# Designing a minibinder against an Ecp2-like protein

The target is an Ecp2 effector protein-like domain-containing protein from the Leotiomyceta fungi, possibly a single domain of it: MQFSSFVLALFGFLSTLVTASQCTGHKENAGYCTVLTYEDRTTLNTSPPSTSQCERSCKDVLTDAGDWIVSFNGKPAGYVQHMVNSDCSFSVGRGTGEPSDYQFYMDNQDIVDIIDEVNVRFGGKHGGRVSAQGTMKCQGRLATWYVD

The starting binder has 66 residues: QKMYTLKDVKAFHAEMEEKVKNGEITAGEFGDLFIEKFDDRDSLSAKEFKIFKKLAKRIDTLDDEQ

Structure prediction before any mutation:
Amino acid sequence: MQFSSFVLALFGFLSTLVTASQCTGHKENAGYCTVLTYEDRTTLNTSPPSTSQCERSCKDVLTDAGDWIVSFNGKPAGYVQHMVNSDCSFSVGRGTGEPSDYQFYMDNQDIVDIIDEVNVRFGGKHGGRVSAQGTMKCQGRLATWYVD
Amino acid sequence: QKMYTLKDVKAFHAEMEEKVKNGEITAGEFGDLFIEKFDDRDSLSAKEFKIFKKLAKRIDTLDDEQ
């Protein structure tokens, strides 16, 4: 049996940072979306989730069967679709310059890859708390994603 | 609603990709047509859907190539 604290003391560098993320999924799968930007918004959120809460959201996403359809058809300005609505939420809104009505696919890997990268990029900057947004393309359409 | 094969997906993708390159439609318009045309999730096997997703994701970069 191996304890991270014990291994850290012995190797210093290696033992604290190498644990399997619950956001890994199947990185070899392509997904439907291409992420374009990541913006750290942790200091703008009065109650940012922890990286551990976001890993639990990833676990929940990965157990949910099927792909997602994100649809803005008939939705008001400012609408966001909440695809994960928990302590660490994932949601998607329209992209700048797109028509008001459109839709596209996402899969579980698209979602967990974003949350994983948010944790990697921003988790160490705010005491293990994160909030972020960014842009992506999905089947040629721009969208805005949110991790809160 | 329609049944289709992976060959049908590849043929449509190649046709529409050429139209995006020629400026006849945008990548976003291609994406709209793609999701509408291939909405029957039972048409392809799991392995075939891996290829399908790669083709769908390819649409994201077509406007960058103009």
């Amino acid at each position: 049996m191996q304890f991270s604290s014990f291994v850290l003391a012995l190797f210093g560098f290696l033992s604290t940072l190498v644990t399997a993320s619950q956001c890994t999924g199947h990185k070899e799968n392509a997904g439907y979306c291409t992420v374009l930007t990541y913006e750290d918004r942790t200091t703008l959120n009065t109650s940012p989730p922890s990286t551990s809460q976001c890993e639990r959201s990833c676990k929940d996403v990965l157990t949910d069967a099927g792909d997602w359809i994100v649809s803005f058809n008939g939705k008001p300005a400012g609408y966001v679709q909440h695809m994960v609505n928990s302590d660490c939420s994932f949601s998607v809104g329209r992209g700048t310059g797109e028509p008001s009505d459109y839709q596209f696919y996402m899969d579980n890997q698209d979602i967990v890859d974003i949350i994983d990268e948010v944790n990697v990029r921003f988790g160490g900057k705010h005491g293990g708390r994160v909030s972020a947004q960014g842009t992506m393309k999905c089947q040629g359409r721009l969208a805005t994603w949110y991790v809160d | 609603q329609k049944m289709y094969t992976l060959k049908d997906v590849k043929a449509f993708h190649a046709e529409m990709e050429e139209k995006v390159k020629n400026g006849e439609i945008t990548a976003g318009e291609f994406g709209d047509l793609f999701i509408e045309k291939f909405d029957d999730r039972d048409s392809l096997s799991a392995k075939e859907f891996k290829i399908f997703k790669k083709l769908a994701k390819r649409i994201d970069t077509l406007d960058d190539e103009q």

The site combines target strand residues, including T34, Q103 to Y105, K137, C138 and R141, with loop residues such as Y32, D67, D107, Q139 and G140. The binder meets it with helix 2, helix 3 and the loop between them. All structures and binding effects here are computed predictions, with no laboratory measurement behind them.

Each step swaps binder residues in the reference, the best design so far. Swaps carry forward only when they improve on it.

## 1. D32->Y + D60->N

Q: True or false: D32->Y + D60->N changes predicted binding very little.

A: False; predicted binding deteriorates sharply, and the model cannot place the binder reliably. In the reference, binder D32 forms a salt bridge with target R141, while binder D60 hydrogen-bonds to the backbone of target T34, Q139 and G140. Both swaps remove a negative charge, and either could be responsible.

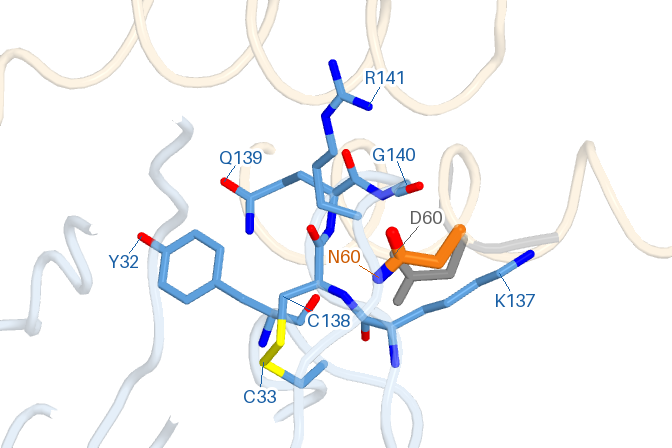
D60->N overlaid on the earlier pose near target K137 to R141, with the old side chain gray, the new one orange and target residues blue. Each close-up shows one of several predicted models, with close polar atoms joined by dashes; a bond that most other predictions lack is treated as absent in the text.

## 2. K53->V

Q: Is K53->V predicted to favour binding or disfavour it?

A: It strongly disfavours it, leaving no dependable pose. Binder K53, in helix 3, lies against target Y32 and forms salt bridges with target D67 and D107. Short, uncharged valine presumably cannot replace that reach or charge.

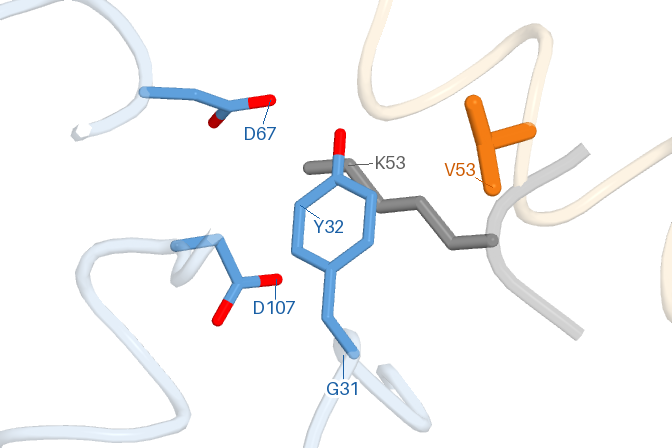
K53->V with target Y32, D67 and D107.

## 3. A27->E + I59->T

Q: How would A27->E + I59->T change the modelled engagement with the target?

A: It weakens engagement greatly, and the binder's position becomes uncertain. In the reference, binder A27 grazes target Q139 and G140, and binder I59 rests on Q139. Glutamate may crowd that loop, or the smaller, polar threonine may cover it poorly.

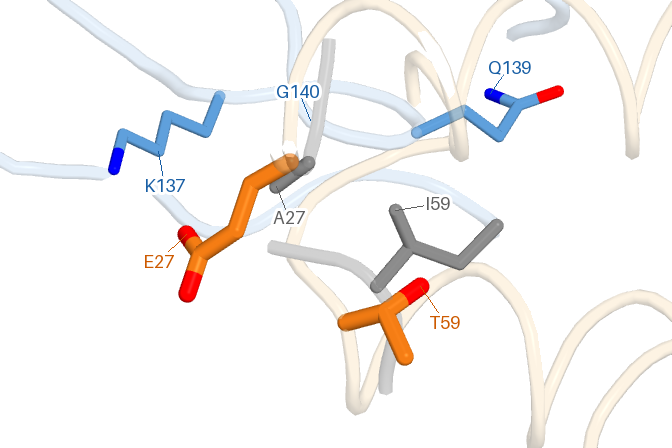
A27->E + I59->T overlaid on the earlier pose, with target K137, Q139 and G140.

## 4. E29->K + I59->S

Q: Which bin fits the prediction for E29->K + I59->S: stronger binder, weaker binder, or no change?

A: Much weaker binder, with no trustworthy pose. Binder E29 only brushes target R141, but lysine could bring like charges together there. Serine gives up most of the side chain that binder I59 lays on target Q139. The two effects cannot be separated.

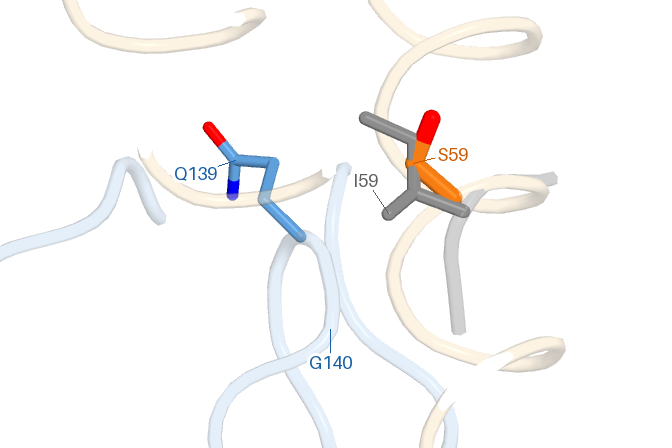
I59->S overlaid on the earlier pose, with target Q139 and G140.

## 5. R41->E + F52->E

Q: True or false: R41->E + F52->E leaves predicted binding about the same.

A: False; it falls steeply, and no convincing complex emerges. Binder R41, in the loop, lightly touches target Y32, D67 and Y105, while binder F52 leans on Y32. Losing the aromatic contact could hurt, as could adding negative charge near the target's D67.

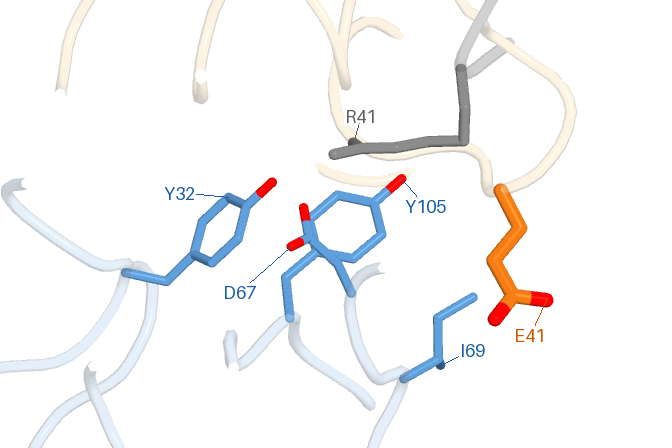
R41->E overlaid on the earlier pose, with target Y32, D67 and Y105.

## 6. E29->Y + D60->L

Q: Does the model suggest that E29->Y + D60->L favours binding or disfavours it?

A: It disfavours it heavily, and the docking is unresolved. A leucine side chain cannot make binder D60's hydrogen bonds. That seems a likelier cause than changing binder E29, at the fringe of target R141, though neither swap is tested alone.

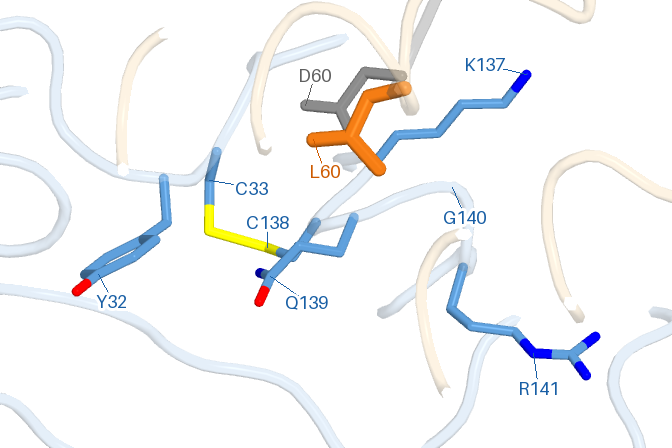
D60->L overlaid on the earlier pose, with target K137 to R141.

## 7. D39->P

Q: How is D39->P expected to change engagement with the target?

A: It strengthens predicted engagement, and this design becomes the reference. Binder D39 hardly meets target Y105, whereas P39 hydrogen-bonds to it through the binder's backbone. Proline restricts backbone motion and may hold the loop in a suitable shape. Binder R41 also settles against target D67, although binder A56 loses contact with target Q139.

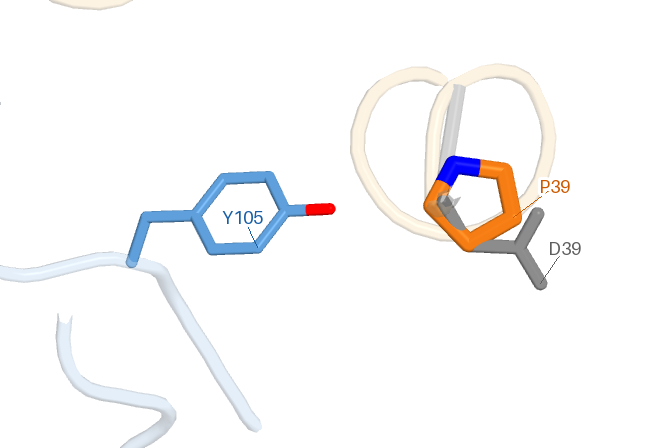
D39->P beside target Y105.

## 8. G31->T

Q: Sort G31->T by its predicted effect: stronger binder, weaker binder, or no change.

A: Much weaker binder. Where binder G31 just skims target Q139, threonine contacts target F104 and Q139 and hydrogen-bonds to the Q139 backbone. Binder F34 gains contact with target Y105, and binder D60 with Q139.

Helix 3 also loses contacts: binder F52 leaves target Y32, binder K57 stops pressing on target C33, and D60 loses its bond to the backbone of target T34. The added bulk in helix 2 may shift the whole binder, costing more than it gains.

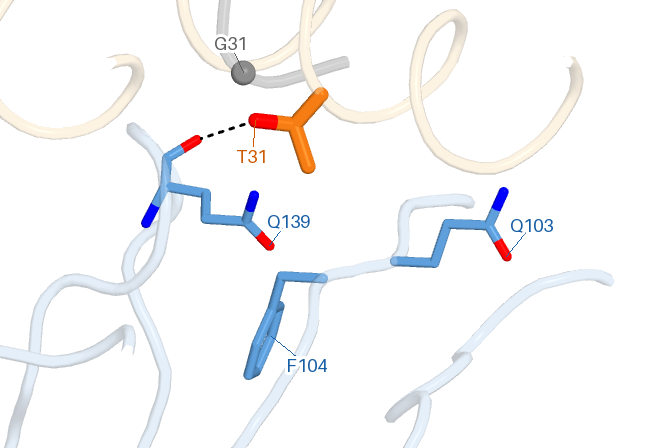
G31->T with target Q103, F104 and Q139.

## 9. D32->P

Q: True or false: D32->P has little effect on computed binding.

A: False; computed binding deteriorates badly. The salt bridge to target R141 disappears, and proline makes only glancing contact with target Q103 and R141. Binder K57 slips from target C33, and binder D60 loses its packing and backbone bond with target T34. Both the missing charge and proline's tendency to distort a helix may contribute.

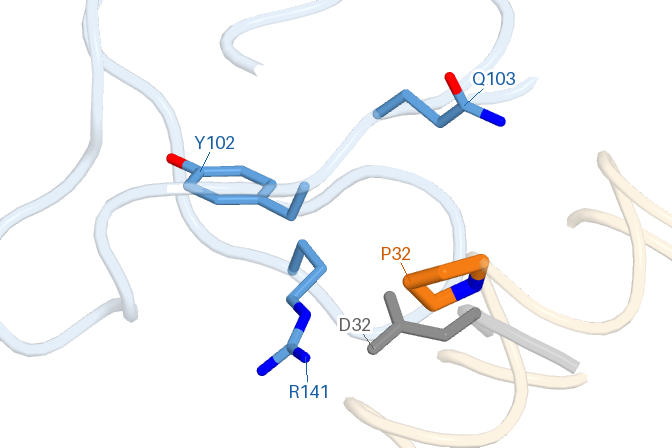
D32->P with target Y102, Q103 and R141.

## 10. K54->F + D60->Y

Q: Would K54->F + D60->Y favour predicted binding or disfavour it?

A: It strongly disfavours it, and the binder finds no clear placement. Binder K54 only grazes target A30, while binder D60 fits closely among target T34 and K137 to G140. Tyrosine is plausibly too bulky for that polar niche, but the phenylalanine may share the blame.

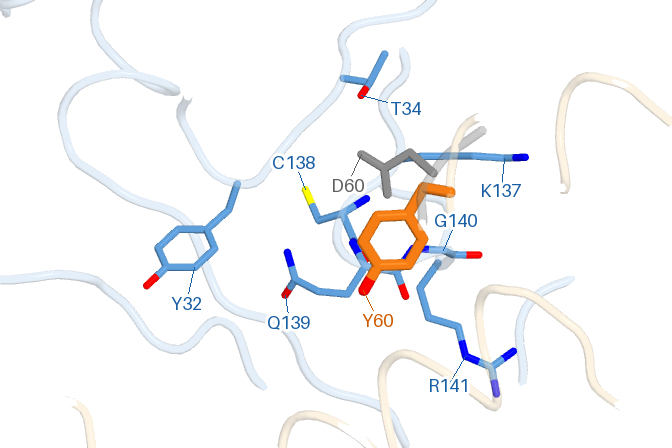
D60->Y overlaid on the earlier pose, with target T34 and K137 to R141.

## 11. D60->E

Q: How would D60->E change the predicted engagement?

A: It weakens engagement greatly. Glutamate keeps a hydrogen bond to target T34 and lies against target K137 and Q139, but loses the bonds to the backbone of T34, Q139 and G140. Binder F34 gains contact with target Y105, while binder K57 loses packing with target C33. Since the charge is unchanged, aspartate's shorter reach appears to matter, which fits every replacement at this position.

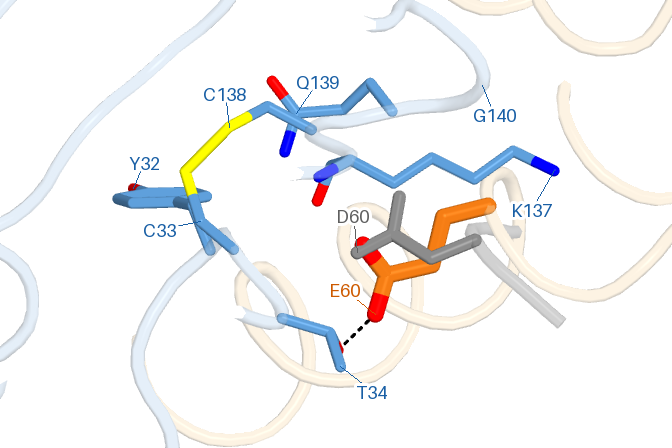
D60->E with target T34 and K137 to G140.

## 12. A27->V + K50->E

Q: Where does the model put A27->V + K50->E: stronger binder, weaker binder, or no change?

A: Far weaker binder, without a credible pose. Binder A27 has only faint contact with target Q139 and G140, as does binder K50 with target N29. These contacts do not explain so large a loss, though crowding by valine or the charge reversal might.

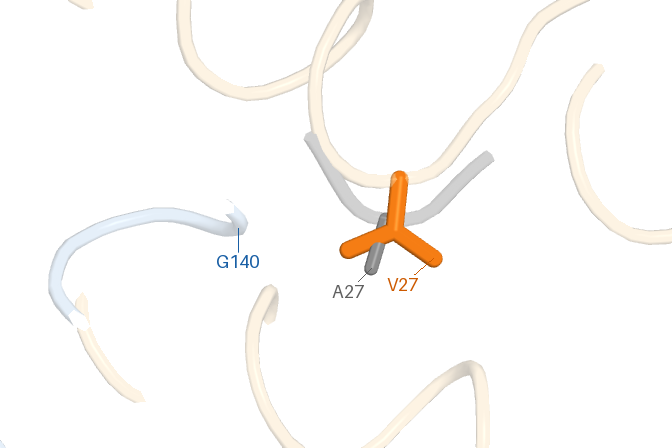
A27->V beside target G140.

## 13. A27->G + F49->L

Q: True or false: A27->G + F49->L changes modelled binding very little.

A: False; modelled binding improves, and both swaps join P39 in the reference. Binder G27 still only skims target Q139 and G140, but its neighbour G28 gains a backbone-to-backbone hydrogen bond with G140, and binder A56 regains Q139. Binder F49 rests on target D67, whereas L49 merely brushes target Y32. Binder R41 also loses its packing against D67.

Glycine may let helix 2 approach more closely, consistent with the losses in pairs that enlarge position 27. Leucine could equally contribute, so the credit belongs to the pair.

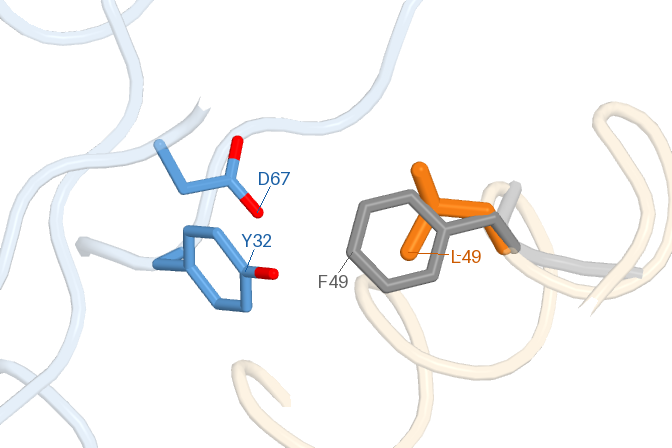
F49->L with target Y32 and D67.

## 14. T61->K

Q: In the prediction, does T61->K favour binding or disfavour it?

A: It disfavours it by a wide margin. Neither side chain at this helix 3 position holds a steady contact with the target. Binder R41 even gains a hydrogen bond to target Y32 and packing against target D67, and binder D63 forms a salt bridge with target K137. The contacts leave this loss unexplained.

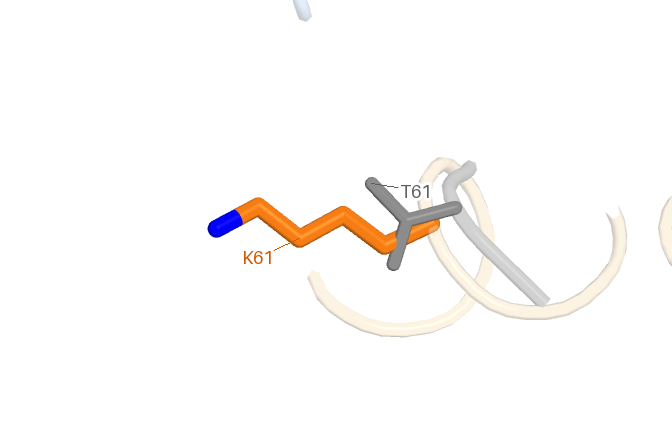
T61->K, with no target residue near enough to draw.

## 15. E29->W + P39->F

Q: What would E29->W + P39->F do to the computed engagement?

A: It weakens engagement severely, leaving the binding mode uncertain. Phenylalanine removes the proline's constraint on the loop where it bonds to target Y105, and tryptophan adds a large ring near target R141. Either could be disruptive.

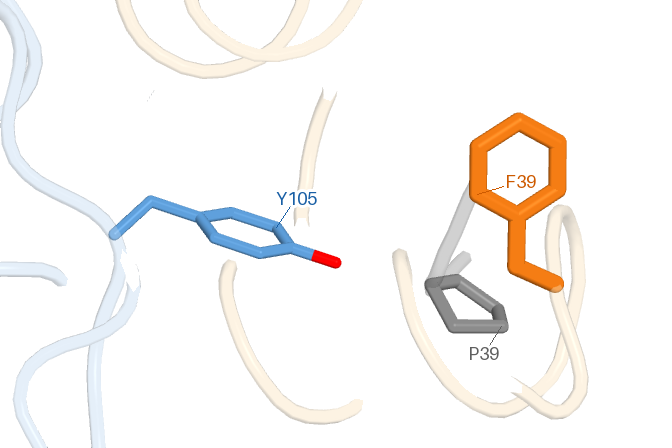
P39->F overlaid on the earlier pose, beside target Y105.

## 16. D32->E + K57->L

Q: Sort D32->E + K57->L into a predicted bin: stronger binder, weaker binder, or no change.

A: Much weaker binder, with no reliable placement. Glutamate retains the charge that pairs with target R141 but reaches farther. Binder K57 runs along target Y32, C33 and T34 and hydrogen-bonds to the C33 backbone, which leucine's side chain cannot do. Which change matters more remains open.

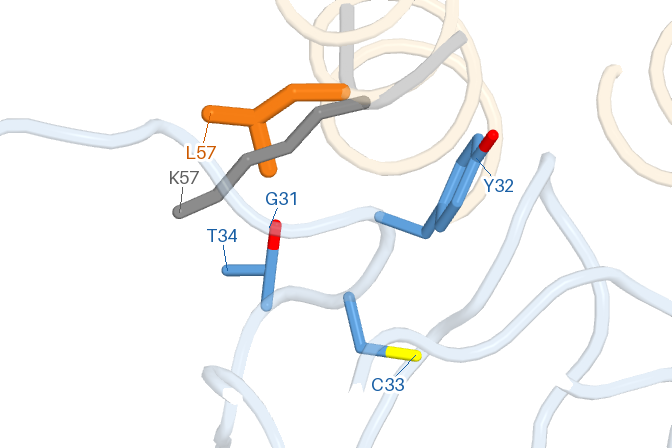
K57->L overlaid on the earlier pose, with target G31 to T34.

## 17. I35->V + E36->K

Q: True or false: I35->V + E36->K changes predicted binding very little.

A: True, so the reference stays. Binder V35 covers the same target residues as I35: Q103, F104, Y105 and Q139. Binder E36 has no lasting contact, and K36 only grazes Q103. Binder F34 gains contact with target Y105, while binder G28 and R41 lose hydrogen bonds to target G140 and Y105, respectively. Keeping a branched hydrophobic side chain probably preserves enough of the fit.

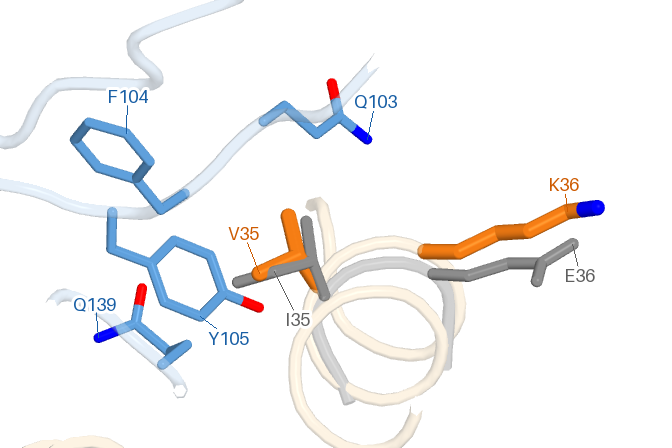
I35->V + E36->K with target Q103 to Y105 and Q139.

## The resulting design

The best design comes from step 13 and carries A27->G + D39->P + F49->L: QKMYTLKDVKAFHAEMEEKVKNGEITGGEFGDLFIEKFPDRDSLSAKELKIFKKLAKRIDTLDDEQ

It is predicted to bind far better than the starting design, and its interface is modelled with confidence.

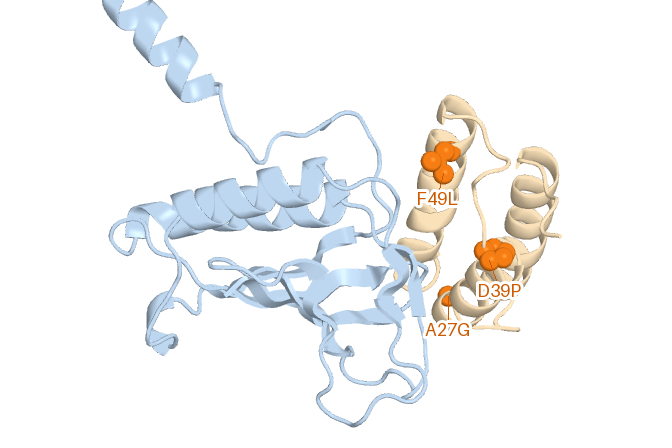
The final complex, with the target pale blue, the binder pale orange and side chains that differ from the start as orange spheres.

## What this target wants

The predictions favour precisely placed charges. Binder D60 needs aspartate's short reach to bond with the backbone of target T34, Q139 and G140. Binder K53 supplies a long, positive side chain across target Y32 to D67 and D107, and binder D32 pairs with target R141.

Around these, the models favour aromatic F52 against target Y32 and Y105, K57 along target Y32 to T34, and hydrophobic I59 on target Q139, though these positions change only in pairs. Binder position 35 appears to accept isoleucine or valine over target Q103 to Y105. In the loop, proline is favoured at 39, with binder F38, P39 and R41 all bonding to target Y105 and R41 also pairing with target D67.

Helix 2 seems to need a low profile, with glycines at 28 and 31, and G27 is favoured together with L49. The predictions argue against added bulk on that face, proline at 32, valine at 53, even glutamate at 60, and lysine at 61. They also warn against judging a swap by its new contacts, since a design can gain them and still be predicted to bind far worse.